# Reading a NifU minibinder, one side chain at a time

The target is the nitrogen fixation protein NifU from Acetobacter.

Target sequence: MTHTGDVAALYDELIVGRSRQPQFNGHLENPQATGEGRNPLCGDKTRVEIGVEEYHISAVRHVTRGCAICLAAADLMAERVTGLKKAEALTVAQKFSAMLVGDESHSSSGTEETELGILTIFSPLQSHRARIRCAELPWVALKEALSHVDI

Starting minibinder: NHHYSRRAREILREALAVAERGDDDDALFYYLFALLREAPESRQVGLIYRSYFNTGSYSEAARMLREALAN

Predicted structure:
């Protein structure tokens, strides 16, 4: 691990790195469900495919057309929710949205940080209101996909 | 700048023009990501990106971009 300054650089590198080399882009061979998110105002688009084993999300893939921040958001969403139950993934989605709009009015003694994990690097999007919709598009697609599975 | 390539300086000028207009978040991010790709070792470019990402301030981005071009 590294110094405090390296932590800040890591945040910058992670968004840039994932936008250039996403790790969860593509298709599943036999997805259990799919969903889409579209921004009709600018044409940004994310399609999400999920695999399910028993009662857990076993795999997530996405195809995203948008800015680098939007692409990174989709890729990190896929990483964060793989392995979660449906209810857990939906809770992460809710907390992510609340973080972006700055509506963390309830007590949070580190709970949001734990559940959001690496997704907290997107908190500065509060200063980029136009990017909030783009960062939430992957979650719209995920919620649609999850609505088609009973887990 | 004796450290920025001709290509990087072209992108710096485009980014500055966008930042000075102060109305196009998409375009400014586009050019900042292009700069990060063109000058990957530049601490200055990294700081400009981080400042804009963290604040959303076009005027601060413009100030930092002018400083980069003057170098």
């Amino acid at each position: 691990m590294t110094h405090t300054g390296d932590v800040a650089a890591l945040y910058d590198e992670l968004i840039v790195g994932r936008s250039r080399q996403p790790q969860f882009n593509g298709h599943l061979e036999n997805p259990q469900a799919t969903g889409e998110g579209r921004n009709p105002l600018c044409g940004d688009k994310t399609r999400v495919e999920i695999g399910v084993e028993e009662y857990h999300i076993s795999a997530v893939r996405h195809v995203t057309r948008g800015c680098a921040i939007c692409l990174a958001a989709a890729d990190l969403m896929a990483e964060r929710v793989t392995g979660l139950k449906k209810a857990e993934a939906l809770t992460v989605a809710q907390k992510f949205s609340a973080m972006l709009v700055g509506d963390e009015s309830h007590s949070s003694s580190g709970t949001e940080e734990t559940e959001l994990g690496i997704l907290t690097i997107f908190s500065p999007l509060q200063s980029h209101r136009a990017r909030i919709r783009c960062a939430e598009l992957p979650w719209v697609a995920l919620k649609e996909a999850l609505s088609h599975v009973d887990i | 700048n004796h450290h920025y390539s001709r290509r990087a300086r072209e992108i710096l000028r485009e980014a500055l023009a966008v930042a000075e207009r102060g109305d196009d978040d998409d375009a400014l991010f586009y050019y900042l990501f292009a700069l990060l790709r063109e000058a990957p070792e530049s601490r200055q470019v990294g700081l400009i990106y981080r400042s804009y990402f963290n604040t959303g301030s076009y005027s601060e981005a413009a100030r930092m971009l002018r400083e980069a071009l003057a170098n």

All structures and binding effects here are computed, not measured, and an experiment might disagree with them.

## The binder's third helix and the loop after it

The first mutant, p.Arg50Asn, has much weaker predicted binding than the starting design. Arg50, in the binder's third helix, lies against target Asp12 and forms a salt bridge with it. With asparagine there, the binder has no reliable placement on the target. Asparagine is both uncharged and a poor helix former, so the cost need not come from the missing salt bridge.

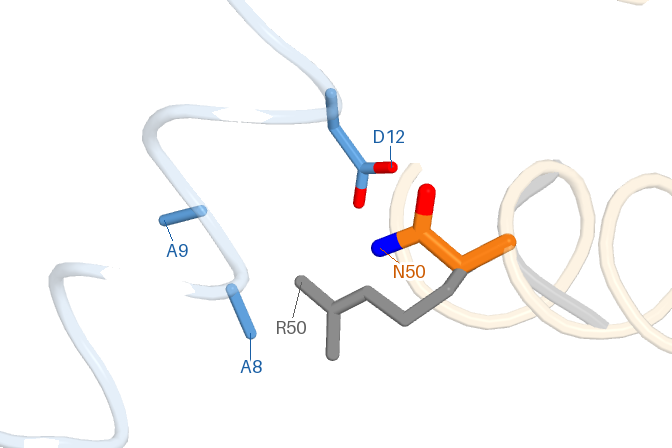
The p.Arg50Asn mutant laid onto the earlier pose near target Ala8, Ala9 and Asp12, with the old side chain gray, the new one orange and target residues blue. These views use one predicted model apiece and draw its polar contacts as dashes; the discussion ignores those that don't recur across predictions.

The calculation strongly disfavors p.Gly56Leu. Gly56 sits in the loop after the third helix and only grazes target Ser127 and His128, and the leucine version finds no clear way to dock. This turn may need glycine's backbone freedom, or it may lack room for a branched side chain.

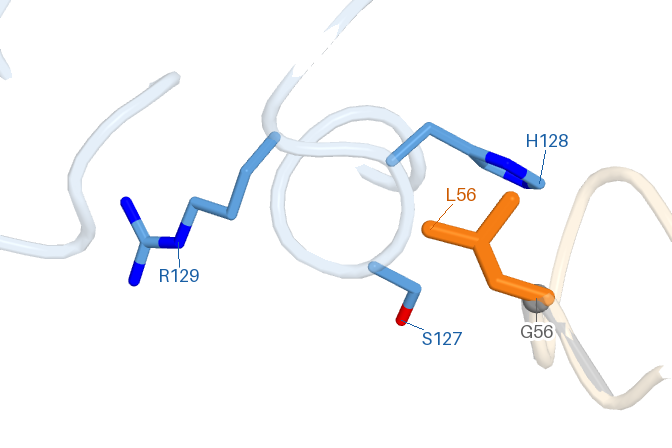
The p.Gly56Leu mutant laid onto the earlier pose, beside target Ser127, His128 and Arg129.

With p.Asn54Glu, predicted binding is much weaker. Asn54, late in the third helix, makes glancing contact with target Pro124 and Ser127, while glutamate leaves the binder's position uncertain. There is little contact to lose, which suggests that the added negative charge is the trouble.

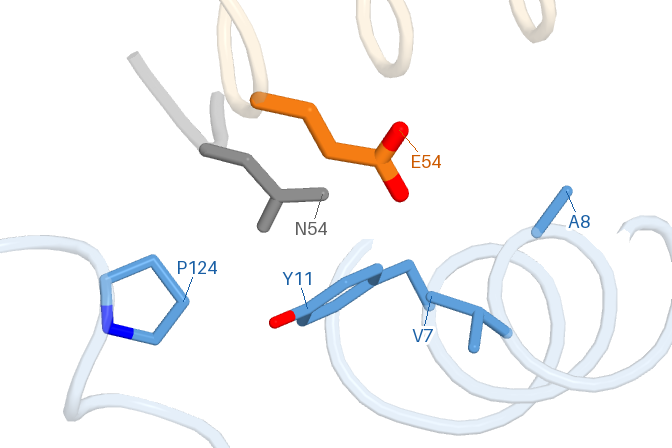
The p.Asn54Glu site with target Val7, Ala8, Tyr11 and Pro124.

Next door, p.Phe53Trp weakens predicted binding. The binder's Phe53 nestles among target Ile15, Ile69, Pro124 and Leu125 and makes a backbone hydrogen bond with target His128. Tryptophan yields no dependable complex, perhaps because its larger ring overfills a hydrophobic pocket that suits phenylalanine.

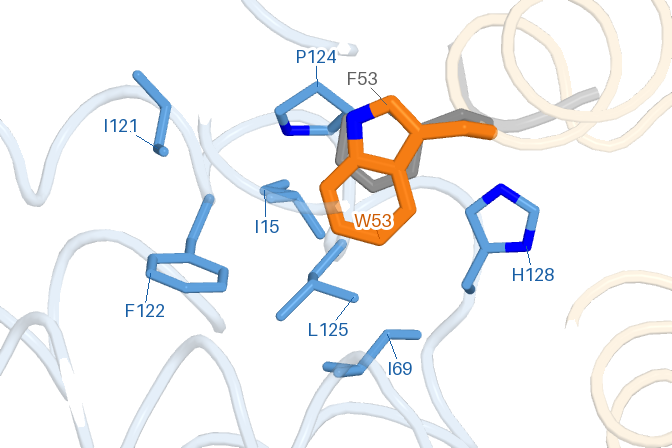
The p.Phe53Trp site among target Ile15, Ile69, Pro124, Leu125 and His128.

The substitution p.Tyr52Gln is strongly disfavored by the calculation. Tyr52, also in the third helix, rests against target His128 and shares a backbone hydrogen bond with it. The mutant cannot be placed with confidence. Glutamine has the same backbone, so the likelier loss is the broad aromatic surface against the histidine.

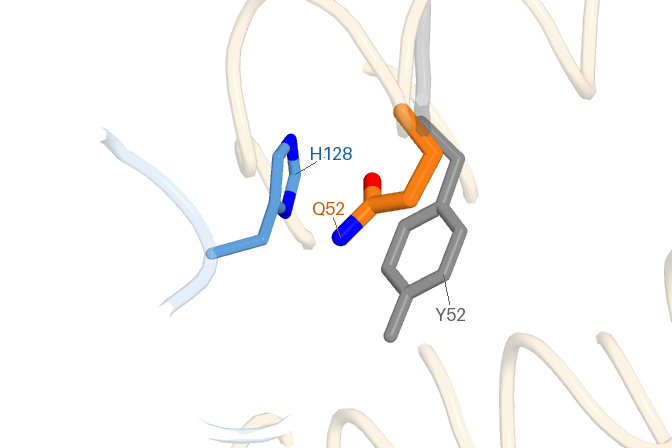
The p.Tyr52Gln site next to target His128.

## The binder's second helix

Predicted binding is weaker for p.Phe33Pro. In the second helix, Phe33 covers target Val16, Ala68 and Ile69, whereas the proline mutant has no well-defined docking. Proline lacks the backbone NH that a helix uses for hydrogen bonding, so it may distort this stretch as well as changing its surface.

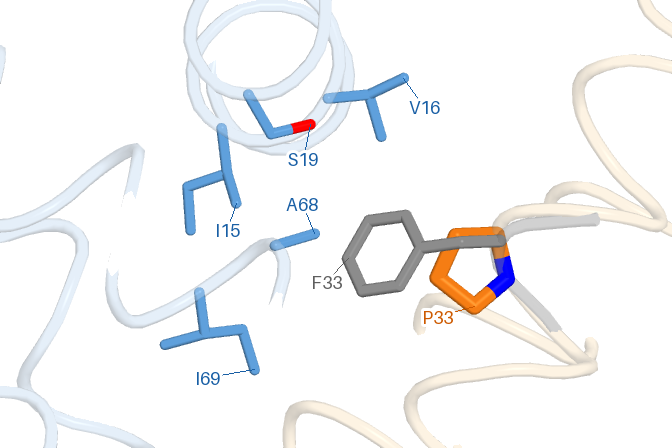
The p.Phe33Pro mutant laid onto the earlier pose, near target Val16, Ala68 and Ile69.

One turn along, p.Arg37Phe makes predicted binding much weaker. The binder's Arg37 lies against target Arg20 despite their like charges. Phenylalanine removes that repulsion, yet no convincing complex results. A flexible, polar side chain may suit this spot better than a rigid, oily ring. The starting design remains the best design so far.

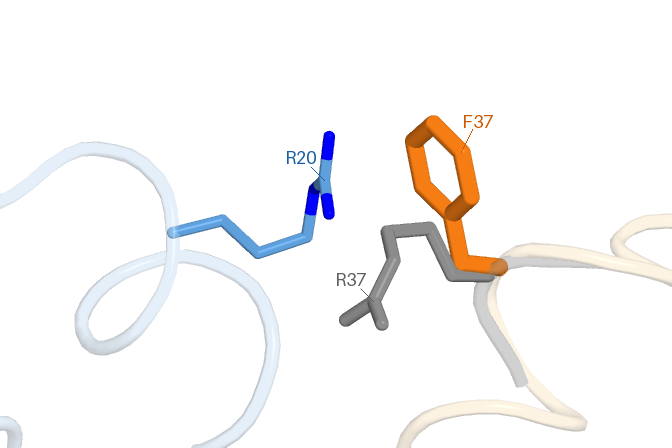
The p.Arg37Phe mutant laid onto the earlier pose, beside target Arg20.

## Around the rim of the interface

The calculation favors p.Asn54Gln, which becomes the best design so far. Like asparagine, glutamine only brushes target Pro124 and Ser127, but the binder shifts. Its Asp25 now leans on target His128, and its Leu36 meets target Val16 and gains a backbone hydrogen bond with target Arg20. The benefit may come from this repositioning. Glutamine is nearly the shape of the disfavored glutamate, which supports a preference for a neutral side chain here.

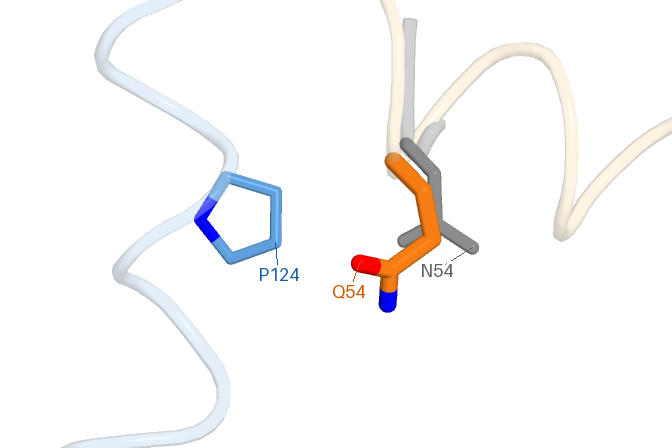
The p.Asn54Gln site with target Pro124.

Added to that design, p.Ser42Asp gives much weaker predicted binding. Ser42, in the loop between the second and third helices, has no consistent contact with the target at this stage, and aspartate leaves the docking unresolved. The contacts do not explain the loss.

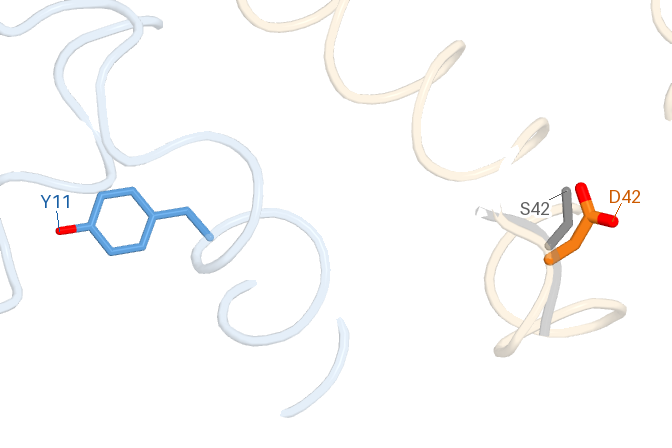
The p.Ser42Asp site with target Tyr11.

In the same loop, p.Glu41Pro is strongly disfavored by the calculation. Glu41 has no lasting partner on the target either, yet the proline mutant lacks a reliable placement. One possibility is that proline restricts a loop that sets the angle between the helices.

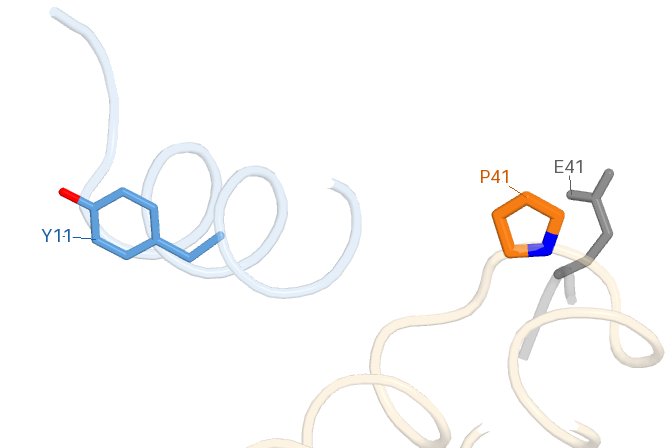
The p.Glu41Pro site, drawn with target Tyr11.

Predicted binding is stronger with p.Tyr30His, and the substitution is carried forward alongside Gln54. Neither tyrosine nor histidine at this second-helix position touches the target consistently. Any advantage of the smaller, more polar ring is presumably indirect.

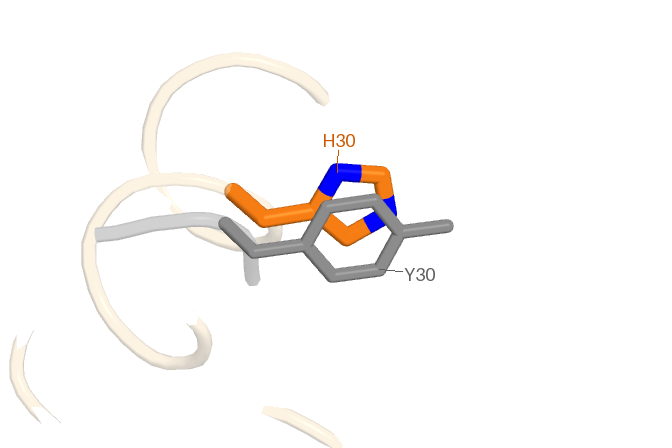
The p.Tyr30His site, with no target residue close enough to draw.

For p.Leu47Arg, predicted binding is weaker. In this design, neither side chain keeps up a contact with the target from its place in the third helix. The contacts offer no explanation, though trading a hydrophobic residue for a charged one could disturb the binder's own packing.

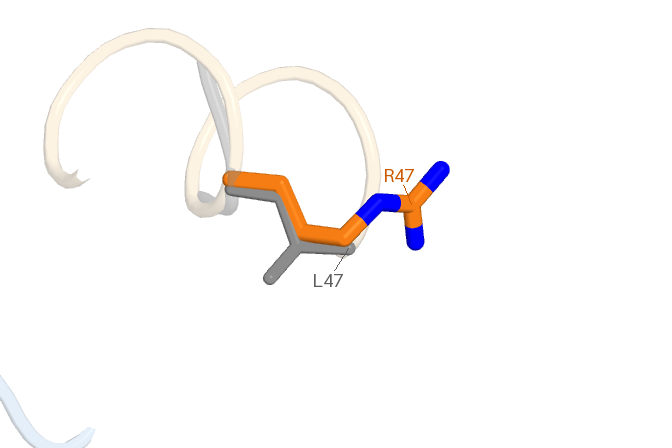
The p.Leu47Arg site, where no target residue is near enough to be shown.

## Facing target His128 and Asp12

Tried again with Gln54 and His30 in place, p.Tyr52Gln is strongly disfavored by the calculation. The binder's Tyr52 still lies against target His128 with a backbone hydrogen bond, and glutamine again leaves the complex uncertain. Seeing this in both backgrounds strengthens the case for the aromatic ring.

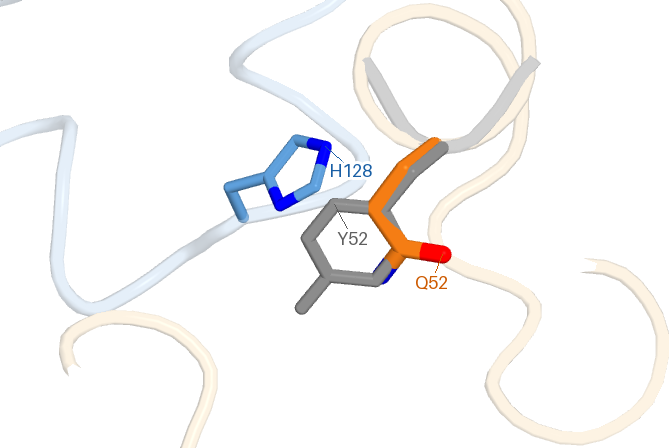
The p.Tyr52Gln mutant laid onto the earlier pose, next to target His128.

The p.Arg50Ala mutant has stronger predicted binding and becomes the best design so far. Alanine gives up the salt bridge to target Asp12 but still touches that residue, and now target Tyr11 too. As the binder shifts, its Asp26 and Pro40 gain backbone hydrogen bonds with target Arg131 and Arg20, respectively. Its Phe33 leaves target Val16 and Ile69 for Cys67, and its Asp25 loses a salt bridge to target Arg131.

Alanine and asparagine both remove the charge at position 50, with opposite outcomes. A small, nonpolar, helix-friendly residue may be what helps, although the two are tested in different backgrounds.

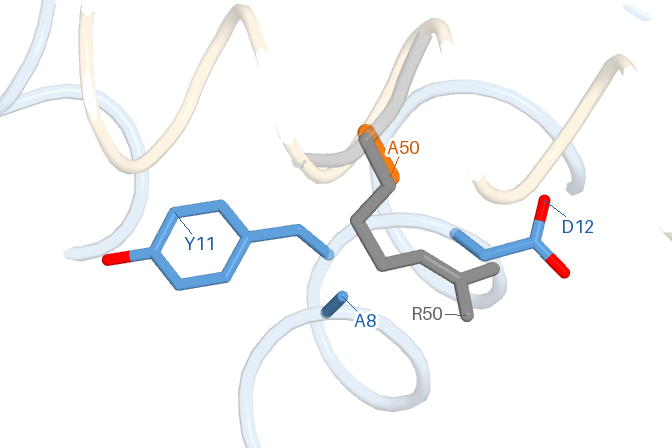
The p.Arg50Ala site near target Ala8, Tyr11 and Asp12, with the old binder laid onto the new pose.

With p.Asp25Glu, predicted binding is much weaker. At this second-helix position, either acid touches target His128 and hydrogen bonds to it. The losses are nearby, in the backbone hydrogen bonds linking binder Asp26 with target Arg131 and binder Tyr52 with target His128. Accommodating glutamate's extra methylene may push these neighbors out of alignment.

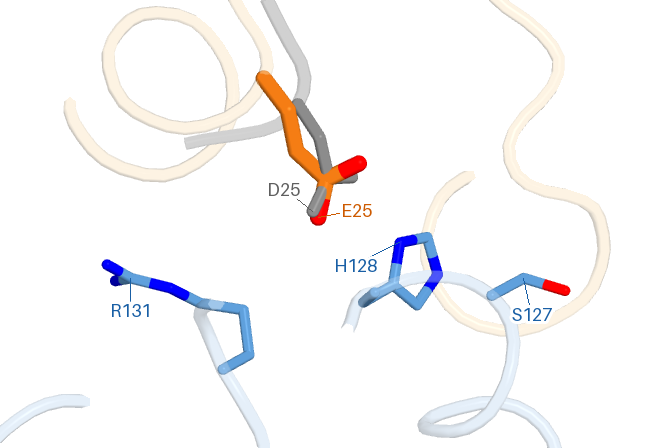
The p.Asp25Glu site with target Ser127, His128 and Arg131.

The calculation disfavors p.Gly46Tyr. Gly46, in the third helix, skims target Asp12 and Val16, while tyrosine makes fuller contact with Val16 and the binder moves. Its Phe33 trades target Cys67 for Ile69, its Pro40 loses the backbone hydrogen bond with target Arg20, and its Leu47 loses a contact it has by now made with target Asp12. The added bulk seems to cost more elsewhere than it earns locally.

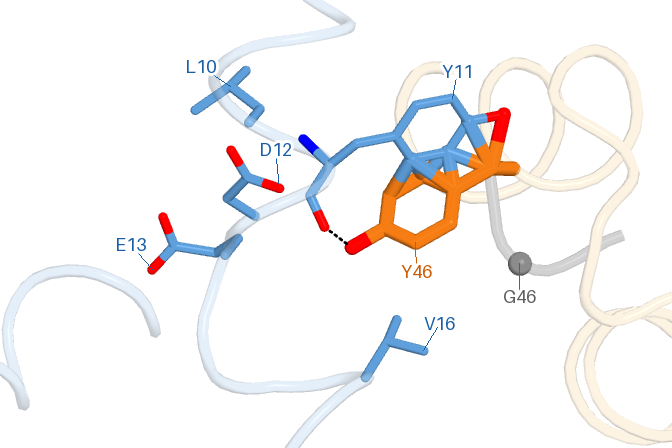
The p.Gly46Tyr site near target Tyr11, Asp12, Glu13 and Val16.

## The second helix beside target Arg131

Predicted binding is much weaker for p.Phe29Trp. The binder's Phe29 fits against target Ile69, His128 and Arg131, and with tryptophan no trustworthy arrangement emerges. As at binder position 53, the larger ring may not fit the space available.

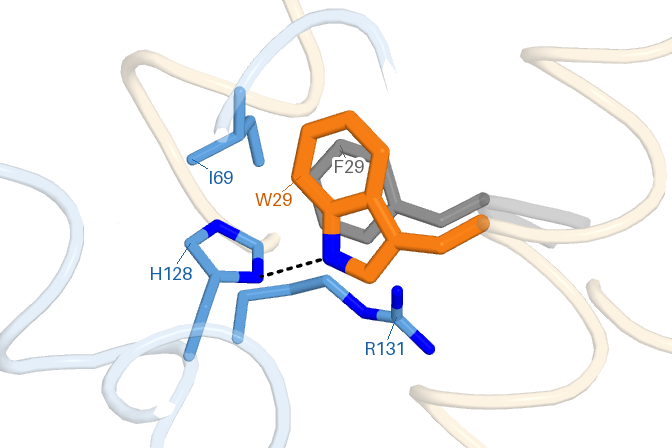
The p.Phe29Trp site among target Ile69, His128 and Arg131.

The substitution p.Phe33Asp is strongly favored by the calculation and is carried forward. In the best design so far, Phe33 touches target Cys67 and Ala68. Aspartate keeps the Cys67 contact, hydrogen bonds to the backbone of Ala68 and forms a salt bridge with target Arg131. Elsewhere, binder Asp26 gains contact with target Ala130, while binder Leu36 loses its backbone hydrogen bond with target Arg20.

Target Ala68 lies where a loop enters a helix, a place where backbone NH groups often lack partners. With an arginine also in reach, the site plausibly suits a short carboxylate better than a hydrophobic ring.

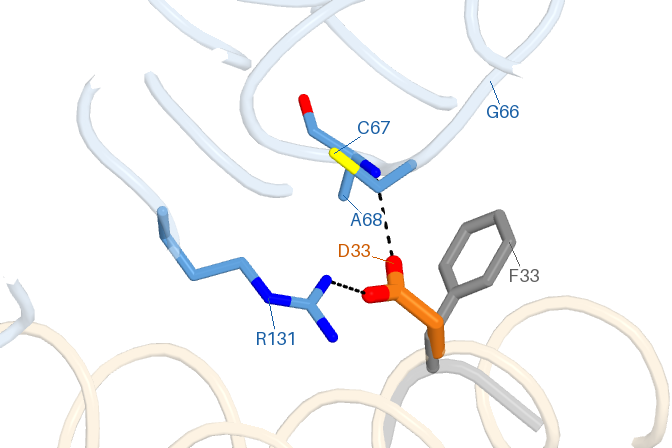
The p.Phe33Asp site with target Gly66, Cys67, Ala68 and Arg131.

At the same position, p.Asp33Arg makes predicted binding much weaker. Aspartate's contacts with target Cys67, Ala68 and Arg131 give way to an uncertain docking. Arginine's side chain cannot accept the backbone hydrogen bond and would bring positive charge toward target Arg131, which probably explains the loss.

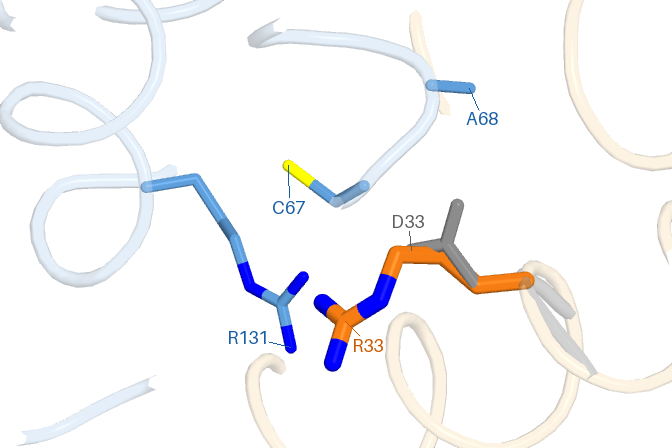
The p.Asp33Arg mutant laid onto the earlier pose, near target Cys67, Ala68 and Arg131.

## What this NifU surface wants

The best design overall is p.Tyr30His/p.Phe33Asp/p.Arg50Ala/p.Asn54Gln, with a confidently modelled interface and much stronger predicted binding than the start.

Its sequence: NHHYSRRAREILREALAVAERGDDDDALFHYLDALLREAPESRQVGLIYASYFQTGSYSEAARMLREALAN

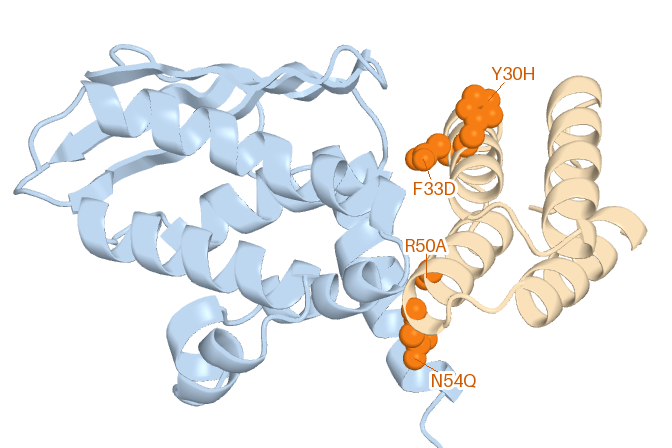
The final complex, with the target pale blue, the binder pale orange and the side chains that differ from the start as orange spheres.

The predictions favor an aromatic center on the binder. Phe53 fills the hydrophobic patch of target Tyr11, Ile15, Ile69, Phe122, Pro124 and Leu125, while the binder's Phe29 and Tyr52 both meet target His128. Beside that center, they favor short acids: binder Asp25 at target His128, binder Asp26 at target Arg131, and binder Asp33 linking that arginine with the backbone of target Ala68.

Along the third helix, the calculation prefers glycine to tyrosine at 46, a small alanine at 50 and a neutral glutamine at 54, which ends up against target Val7 and Tyr11. It also favors keeping binder Arg37, Ser42 and Leu47, which in the final complex reach target Gly66, Arg20 and Asp12, respectively. Binder His30 is preferred for reasons the contacts do not reveal.

The predictions argue against extra bulk at binder positions 25, 29, 46, 53 and 56, losing the ring at 52, proline at 33 or 41, negative charge at 42 or 54, and positive charge at 33. On this surface, they favor closely fitted rings and well-placed aspartates over larger side chains.